Designing a minibinder against a blue copper protein from Nitrosopumilus

The target is a blue (type 1) copper domain-containing protein from Nitrosopumilus sp. b3, possibly a single domain of it: MFVVSLLTIMQDVSAETFDIVIPVGSVDPKSPFHFIPSELTVSVGDKIRWINFDDVSHTATSGSFQGGPNGIFNSGLLENSEVFSYQTKSSDIGTLTYYCTLHPWMNGILCVGS

The starting binder has 64 residues: GKEKLSSKEKARVLRRAIKMLKKMLKKLSKEEKKAGKEEAKEIREKKKMIRKEIRLLKKKLAAQ

A model of the two together, with the target as the first chain:
Amino acid sequence: MFVVSLLTIMQDVSAETFDIVIPVGSVDPKSPFHFIPSELTVSVGDKIRWINFDDVSHTATSGSFQGGPNGIFNSGLLENSEVFSYQTKSSDIGTLTYYCTLHPWMNGILCVGS
Amino acid sequence: GKEKLSSKEKARVLRRAIKMLKKMLKKLSKEEKKAGKEEAKEIREKKKMIRKEIRLLKKKLAAQ
């Protein structure tokens, strides 16, 4: 009989760090990728990092272009190679959209579960 | 909040992103084999763009 199930349960509640890449050429509206991955599922307490590898500066701002920023997170301007991190909270449970305030075609989705 | 990543951490993030894109290429190749002519053409164009992105990320990785 293994203790694996109890350890697996404890490991499932551990905070994880997830990376979202803003790739080279992300500014181009025709790019198939603006955020990699474009949809990410995480648990409450997980840390998300946005890393800008594009030569153009971008933001990761919660909300949508049409509705504007909603105040949950905002990276501010991320220059090439800059990183923004956000740790999810229980108030984030559900679906959160985010976008670049400079380039509204750049958007992504976070799904936060308990 | 904002933070700085070491060159080693940036390389790790780039390698993970490249791995994700390579997995997408494998999935798209399987879909391409099952697709009709127009869908297959669209898949081939998407694969070309993904291969270009992999090359660009590999350049960034080599600079770390």
């Amino acid at each position: 009989m293994f203790v694996v199930s109890l350890l697996t349960i404890m490991q499932d509640v551990s905070a994880e760090t997830f990376d979202i890449v803003i790739p080279v050429g992300s500014v181009d509206p025709k790019s198939p990728f603006h955020f990699i991955p474009s949809e990410l599922t995480v648990s409450v307490g997980d840390k998300i990092r946005w890393i800008n590898f594009d030569d153009v500066s971008h933001t990761a701002t919660s909300g949508s272009f049409q509705g504007g920023p909603n105040g949950i997170f905002n990276s501010g301007l991320l220059e090439n190679s800059e990183v923004f991190s956000y740790q999810t909270k229980s108030s984030d449970i559900g679906t959160l959209t985010y976008y670049c305030t400079l380039h509204p075609w750049m958007n992504g989705i976070l799904c936060v579960g308990s | 909040g904002k933070e700085k990543l070491s060159s080693k951490e940036k390389a790790r993030v780039l390698r993970r992103a490249i791995k994700m894109l390579k997995k997408m290429l494998k999935k798209l190749s399987k879909e391409e084999k099952k697709a009709g002519k127009e869908e297959a053409k669209e898949i081939r164009e998407k694969k070309k763009m993904i291969r270009k992105e992999i090359r660009l990320l590999k350049k960034k990785l080599a600079a770390q």

The binder's short opening strand pairs with the target strand carrying Val83 and Ser85. Its first helix crosses target Asp19, Val21, Arg49, Ile51 and Phe53 and reaches Phe33, Ile36 and Pro37. Its second helix lies along the target loops holding Pro23, Val24, Pro32, Phe33 and Asp55. All structures and binding outcomes here are computed predictions, with no experimental measurement behind them. Each trial makes one or more swaps in the reference, the best design so far.

Trial 1 makes V13I/M49Q. Val13, in the binder's first helix, rests on target Asp19, Ile51 and Phe53, while Met49, in the second, touches target Ser31 and Pro32. The modelled interaction gets much stronger, and this becomes the reference. Ile13 sits on target Asp19 and Ile51, Gln49 keeps target Pro32, and binder Glu3 gains a hydrogen bond to target Ser85. Isoleucine may fill its space better, or glutamine may suit a loop edge, but their contributions cannot be separated.

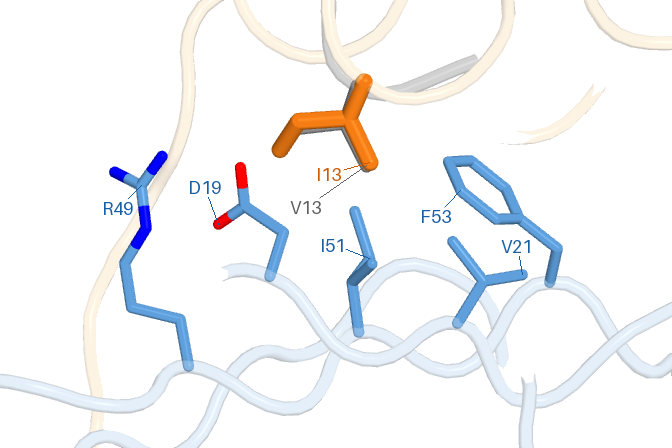
V13I near target Asp19, Ile51 and Phe53, with the old side chain gray, the new one orange and target residues blue. In every panel, a dashed line is a polar contact in that particular model; some don't hold up in repeat predictions, and the text doesn't count them.

Trial 2 tries E3T/L56F. Binder Glu3 pairs with the backbone of target Val83, bonds to Ser85 and forms a salt bridge with Lys47; binder Leu56 leans on target Val24. The predicted effect is strongly negative. The binder cannot be placed reliably, so neither swap can be singled out.

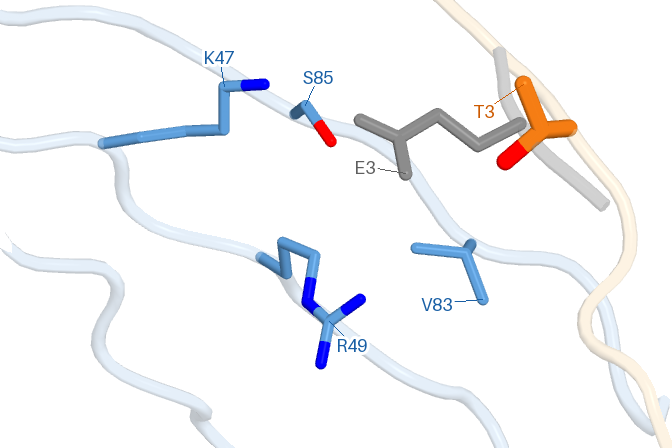
E3T beside target Lys47, Val83 and Ser85.

Trial 3 makes M24E, replacing a first-helix methionine that lies against target Phe33. The modelled interface improves, and the swap is kept. Glu24 only grazes that ring, while binder Met20 gains contact with target Ile36. The position may be exposed enough to prefer a polar side chain.

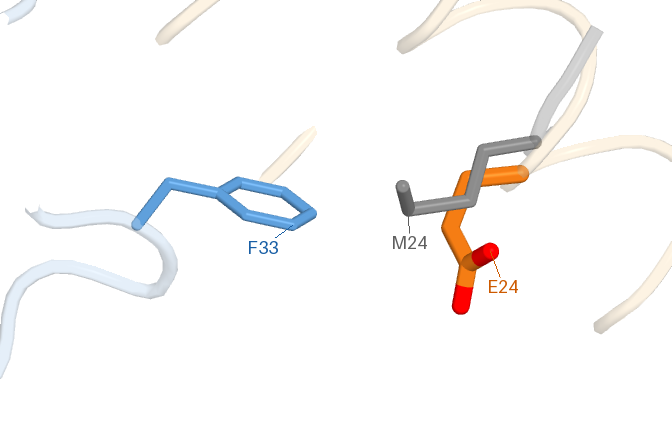
M24E next to target Phe33.

Trial 4 tests K2V/E53F. Binder Lys2 bonds to the backbone of target Leu77, touches Leu78 and pairs with the charge of Glu82. Binder Glu53, in the second helix, meets target Pro23 and bonds to the Val24 backbone. The pair is heavily disfavored by the calculation, which finds no dependable binding arrangement. Both new side chains lack hydrogen-bonding groups, and either loss could be responsible.

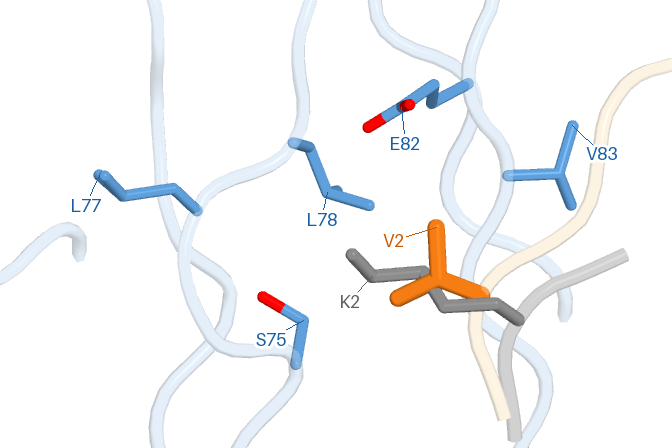
K2V near target Leu77, Leu78 and Glu82.

Trial 5 combines L14A/K60R. Leu14, in the binder's first helix, touches target Phe53; Lys60, late in the second, touches target Val24 and forms a salt bridge with Asp55. The modelled interaction gets much weaker. Ala14 still reaches target Phe53, and Arg60 keeps the salt bridge while moving from Val24 to Phe53 and its backbone. Alanine may cover the ring too thinly, though arginine could also be the cause.

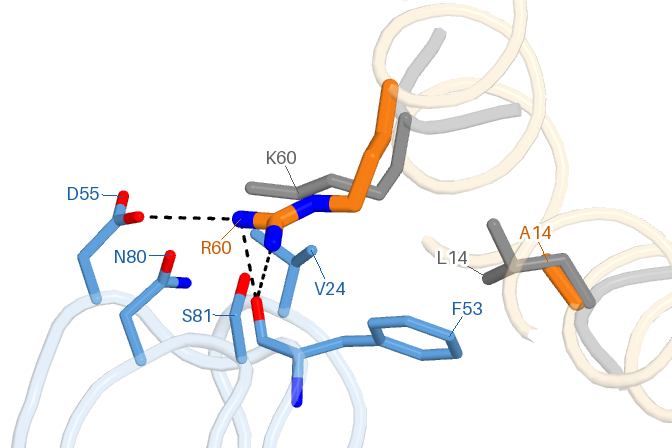
L14A and K60R around target Val24, Phe53 and Asp55.

Trial 6 changes the same leucine on target Phe53 alone, with L14K. The modelled interface deteriorates sharply. Lys14 still touches the ring, but binder Ala17 and Leu21 lose target Val21 and Phe33 respectively, and binder Arg16 comes close to the like charge of target Arg49. A charge at this hydrophobic spot probably shifts the helix.

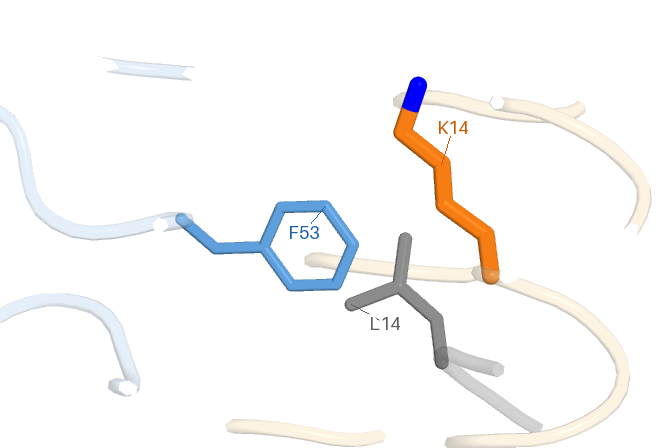
L14K against target Phe53.

Trial 7 makes L14M/L57G, changing the leucine on target Phe53 and a second-helix leucine that only brushes target Pro23 and Val24. The prediction is essentially unchanged, so the reference stays. Met14 keeps the ring contact and Gly57 has no lasting partner. Methionine's hydrophobic chain plausibly stands in for leucine here.

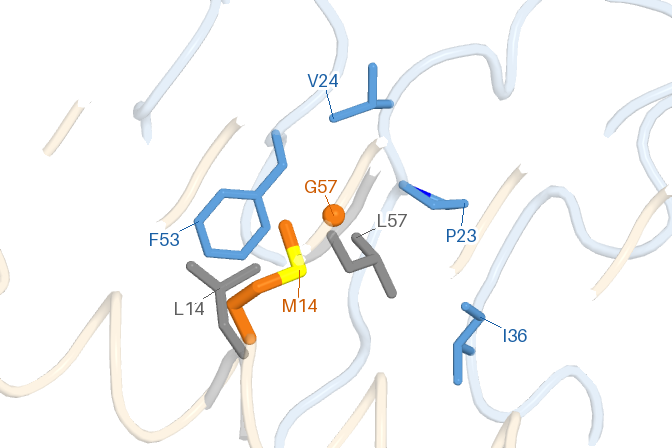
L14M and L57G with target Pro23, Val24 and Phe53.

Trial 8 tries K2S/Q49M. Binder Lys2 engages target Leu77, Leu78 and Glu82, and binder Gln49 touches target Pro32. The predicted effect is negative. Met49 spreads over target Lys30, Ser31 and Pro32, but Ser2 hardly reaches the target. Binder Gly1 loses its bonds to target Ser85, and binder Glu3 its salt bridge. A loosened strand is a likely explanation, although the return to methionine may contribute.

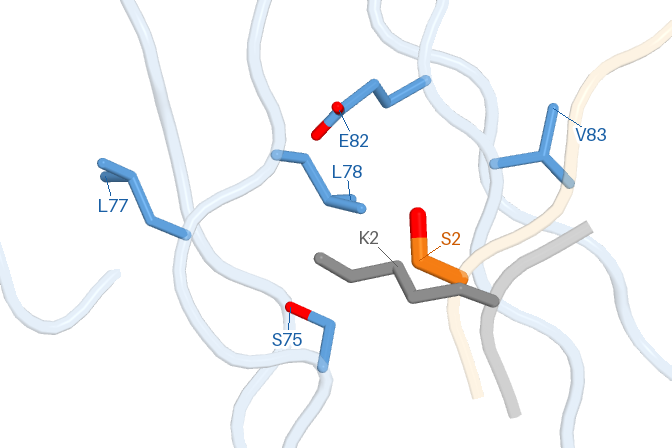
K2S near target Leu77, Leu78 and Glu82.

Trial 9 makes I13L, where the binder's isoleucine lies on target Asp19 and Ile51. The calculation strongly disfavors it. Leu13 keeps only Ile51, binder Arg16 approaches target Arg49, and the binder's opening residues lose contacts with target Lys47, Arg49 and Ser85. Since the two side chains are isomers, the cause is probably shape, with isoleucine's branch near the backbone fitting better.

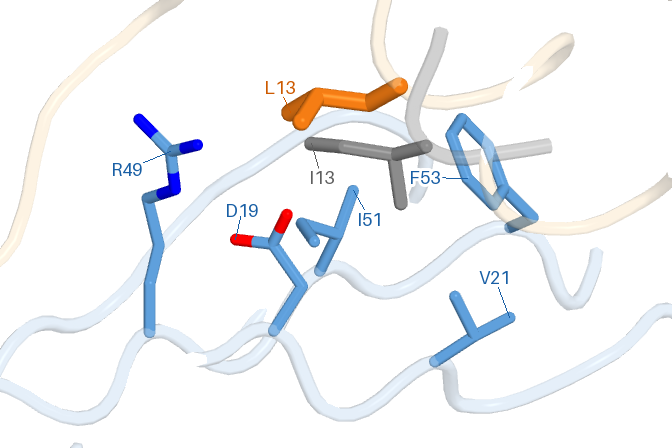
I13L facing target Asp19 and Ile51.

Trial 10 pairs I50A/E53R in the second helix. Binder Ile50 touches target Pro32 and Phe33, and binder Glu53 holds target Pro23 and the Val24 backbone. The predicted effect is neutral, and neither swap is kept. Ala50 retains target Phe33. Arg53 touches target Pro23, Gly25 and Phe33, bonds to the Gly25 backbone and forms a salt bridge with Asp28. These extra contacts bring no net gain, or the two swaps offset each other.

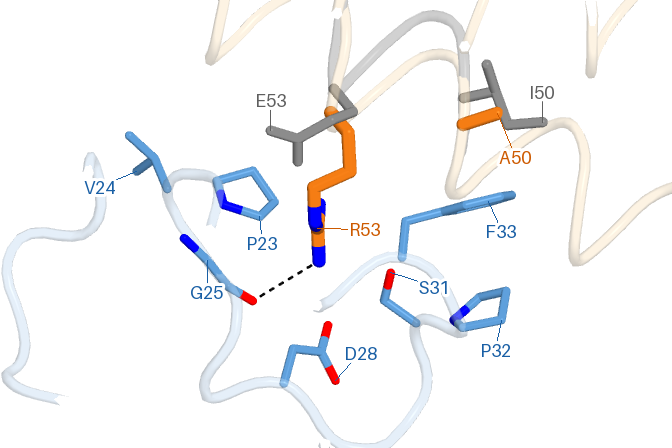
I50A and E53R among target Pro23, Gly25, Asp28 and Phe33.

Trial 11 makes E3W, replacing the strand glutamate that engages target Lys47 and Val83. The modelled interaction weakens greatly. Trp3 keeps the backbone pairing and lies over target Arg49, Val83 and Ser85, but the salt bridge goes, as do binder Gly1's bonds to Ser85. The bulky ring may push the strand's tip away.

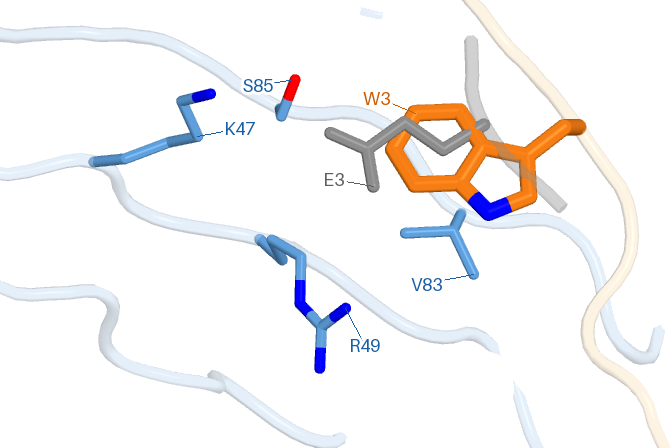
E3W beside target Arg49, Val83 and Ser85.

Trial 12, E3G, removes that same side chain from target Lys47 and Val83 altogether. The modelled interface is about as good as before, and the reference stands. Gly3 still pairs with the Val83 backbone. The salt bridge thus appears dispensable, which points to bulk as tryptophan's problem.

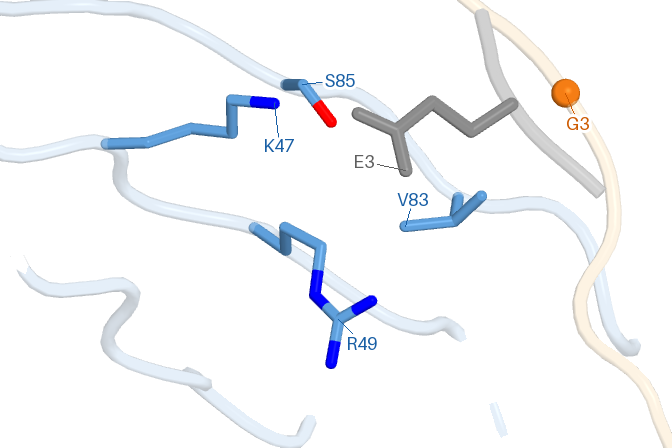
E3G beside target Lys47 and Val83.

Trial 13 tests G1A/L5V. Binder Gly1 bonds to target Ser85, and Leu5, in the loop after the strand, touches target Arg49 and Val83. The calculation shows no clear preference, so neither is adopted. Ala1 keeps the bonds, which use its backbone, and Val5 keeps Val83, apparently enough for this position.

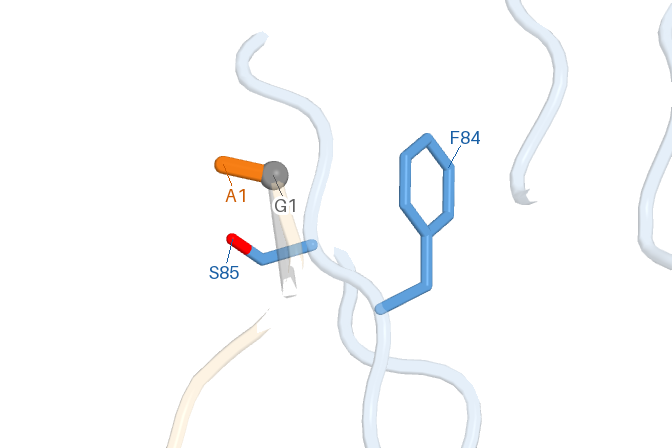
G1A near target Phe84 and Ser85.

Trial 14 makes I50A alone, shortening the binder side chain on target Pro32 and Phe33. The predicted effect is positive, and this becomes the reference. Ala50 still touches Phe33, and binder Lys46 now reaches it too. A small residue may let the helix settle around the ring. The result also suggests that Arg53 cancelled this benefit in trial 10.

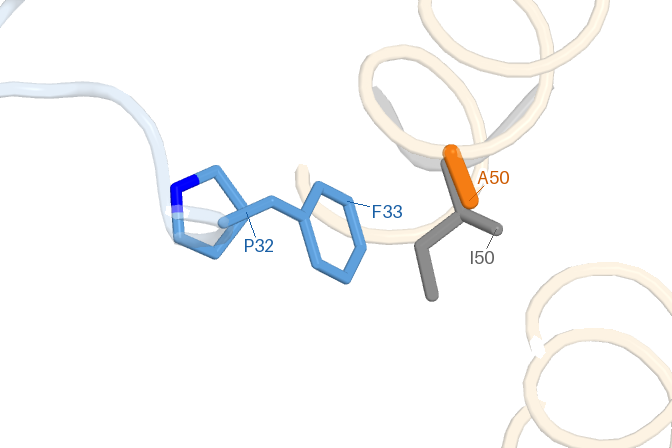
I50A against target Pro32 and Phe33.

Trial 15 tries E53L, at the binder glutamate on target Pro23 and the Val24 backbone. The modelled interface deteriorates badly. Leu53 touches Pro23 and Phe33 but cannot make the hydrogen bond, and binder Lys60 loses its salt bridge to target Asp55. This loop seems to need a polar partner, consistent with arginine's milder result and the setback involving phenylalanine.

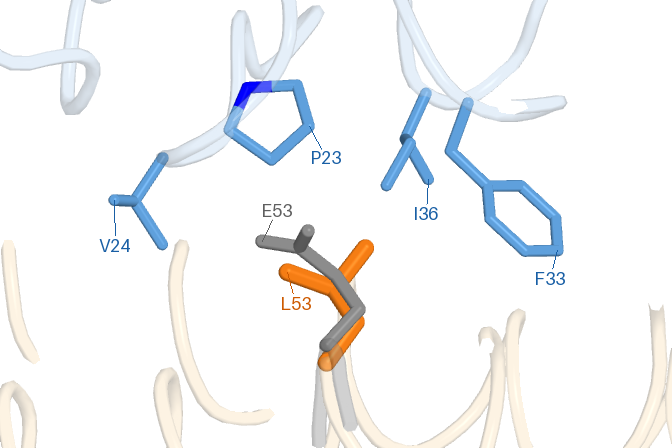
E53L near target Pro23, Val24 and Phe33.

Trial 16 makes K46T, where the second-helix lysine lies over target Pro32 and Phe33. The modelled interaction holds about level, and lysine stays. Thr46 touches only Pro32, while binder Arg16 forms a salt bridge with target Asp19. Lysine's contact with the ring therefore looks optional.

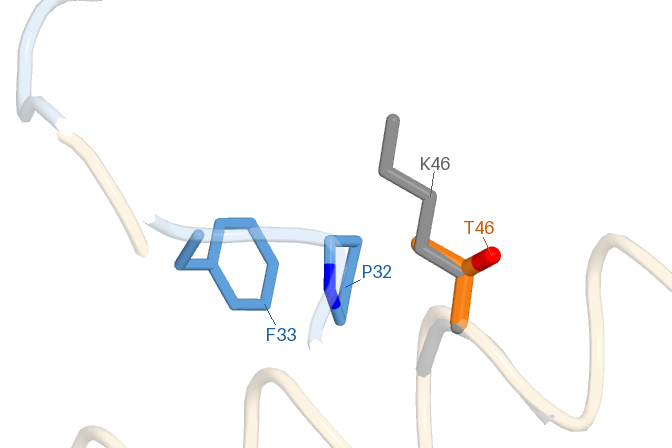
K46T by target Pro32 and Phe33.

Trial 17 combines L14M/K46R, changing the binder leucine on target Phe53 and the lysine on target Pro32 and Phe33. The predicted effect is steeply negative. Met14 keeps Phe53, Arg46 keeps only Pro32, and binder Lys60 loses its bridge to target Asp55. Methionine's earlier tolerance casts suspicion on arginine, but that was in a different background, and the contacts do not settle it.

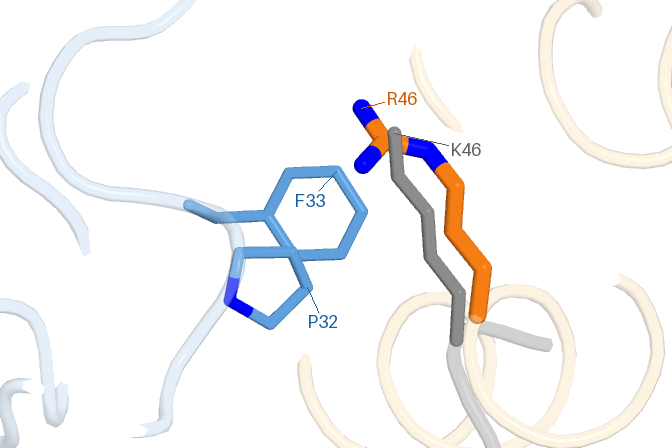
K46R by target Pro32 and Phe33.

Trial 18 tests R16Q/K48R, one swap in each helix, at binder residues with no persistent target partner in the reference. The prediction hardly moves, and both are set aside. Gln16 skims target Asp19, binder Arg12 forms a salt bridge with that aspartate, and Arg48 stays clear of the target. Both positions seem peripheral.

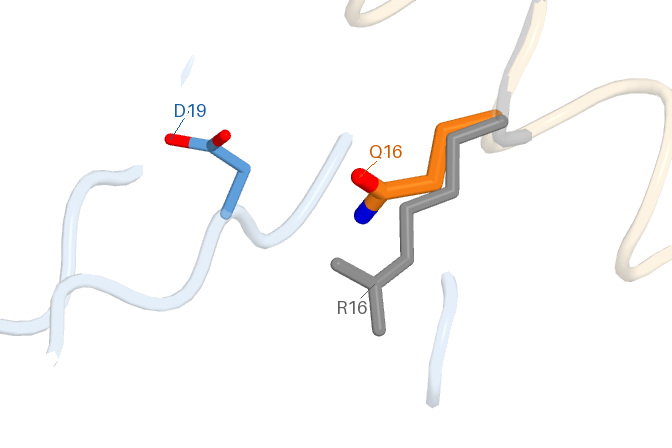
R16Q near target Asp19.

Trial 19 makes K27E/K46T. Binder Lys27, in the first helix, has no regular target contact, while Lys46 covers target Pro32 and Phe33. The predicted effect is negligible, leaving the reference in place. Glu27 remains out of contact and Thr46 again keeps Pro32, so the charge reversal probably lies too far away to matter.

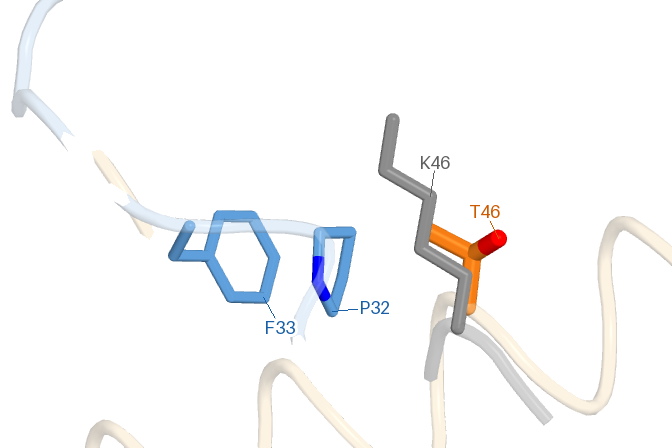
K46T alongside target Pro32 and Phe33.

The best design overall comes from trial 14 and carries V13I/M24E/M49Q/I50A. Its predicted interaction is far stronger than the starting design's, and its interface is modelled with confidence: GKEKLSSKEKARILRRAIKMLKKELKKLSKEEKKAGKEEAKEIREKKKQARKEIRLLKKKLAAQ

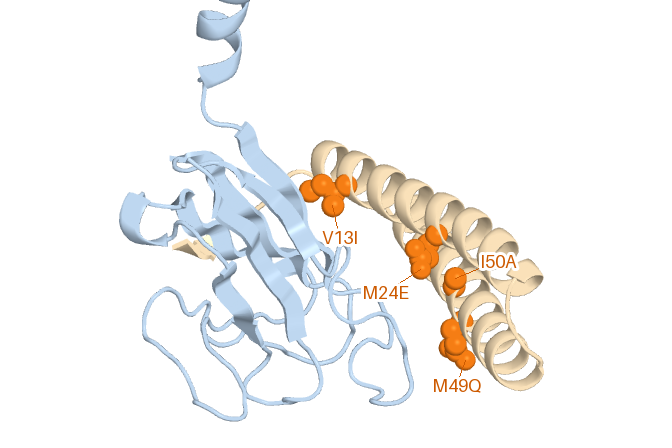
The whole final complex, with the target pale blue, the binder pale orange and the side chains that differ from the start as orange spheres.

The predictions favor a binder whose opening strand pairs with target Val83 and Ser85. Binder position 3 can lose its side chain but does poorly with tryptophan. Lys2, which reaches target Leu77 and Glu82, seems worth keeping, though it was changed only alongside other swaps. On the first helix, they favor isoleucine over leucine at 13, against target Ile51, and a hydrophobic residue such as leucine at 14, against target Phe53, where lysine should be avoided.

Around target Pro32 and Phe33, the calculation favors a small alanine at binder position 50 and glutamate over methionine at 24; glutamine at 49 has support only from paired swaps. Binder position 53 does best with a polar side chain that bonds to the target's loop backbone, as glutamate does at Val24, and hydrophobic replacements are best avoided. The salt bridge from binder Lys60 to target Asp55 disappears in two much weaker predictions, so it is prudent to preserve it, and to be wary of arginine at binder positions 46 and 60.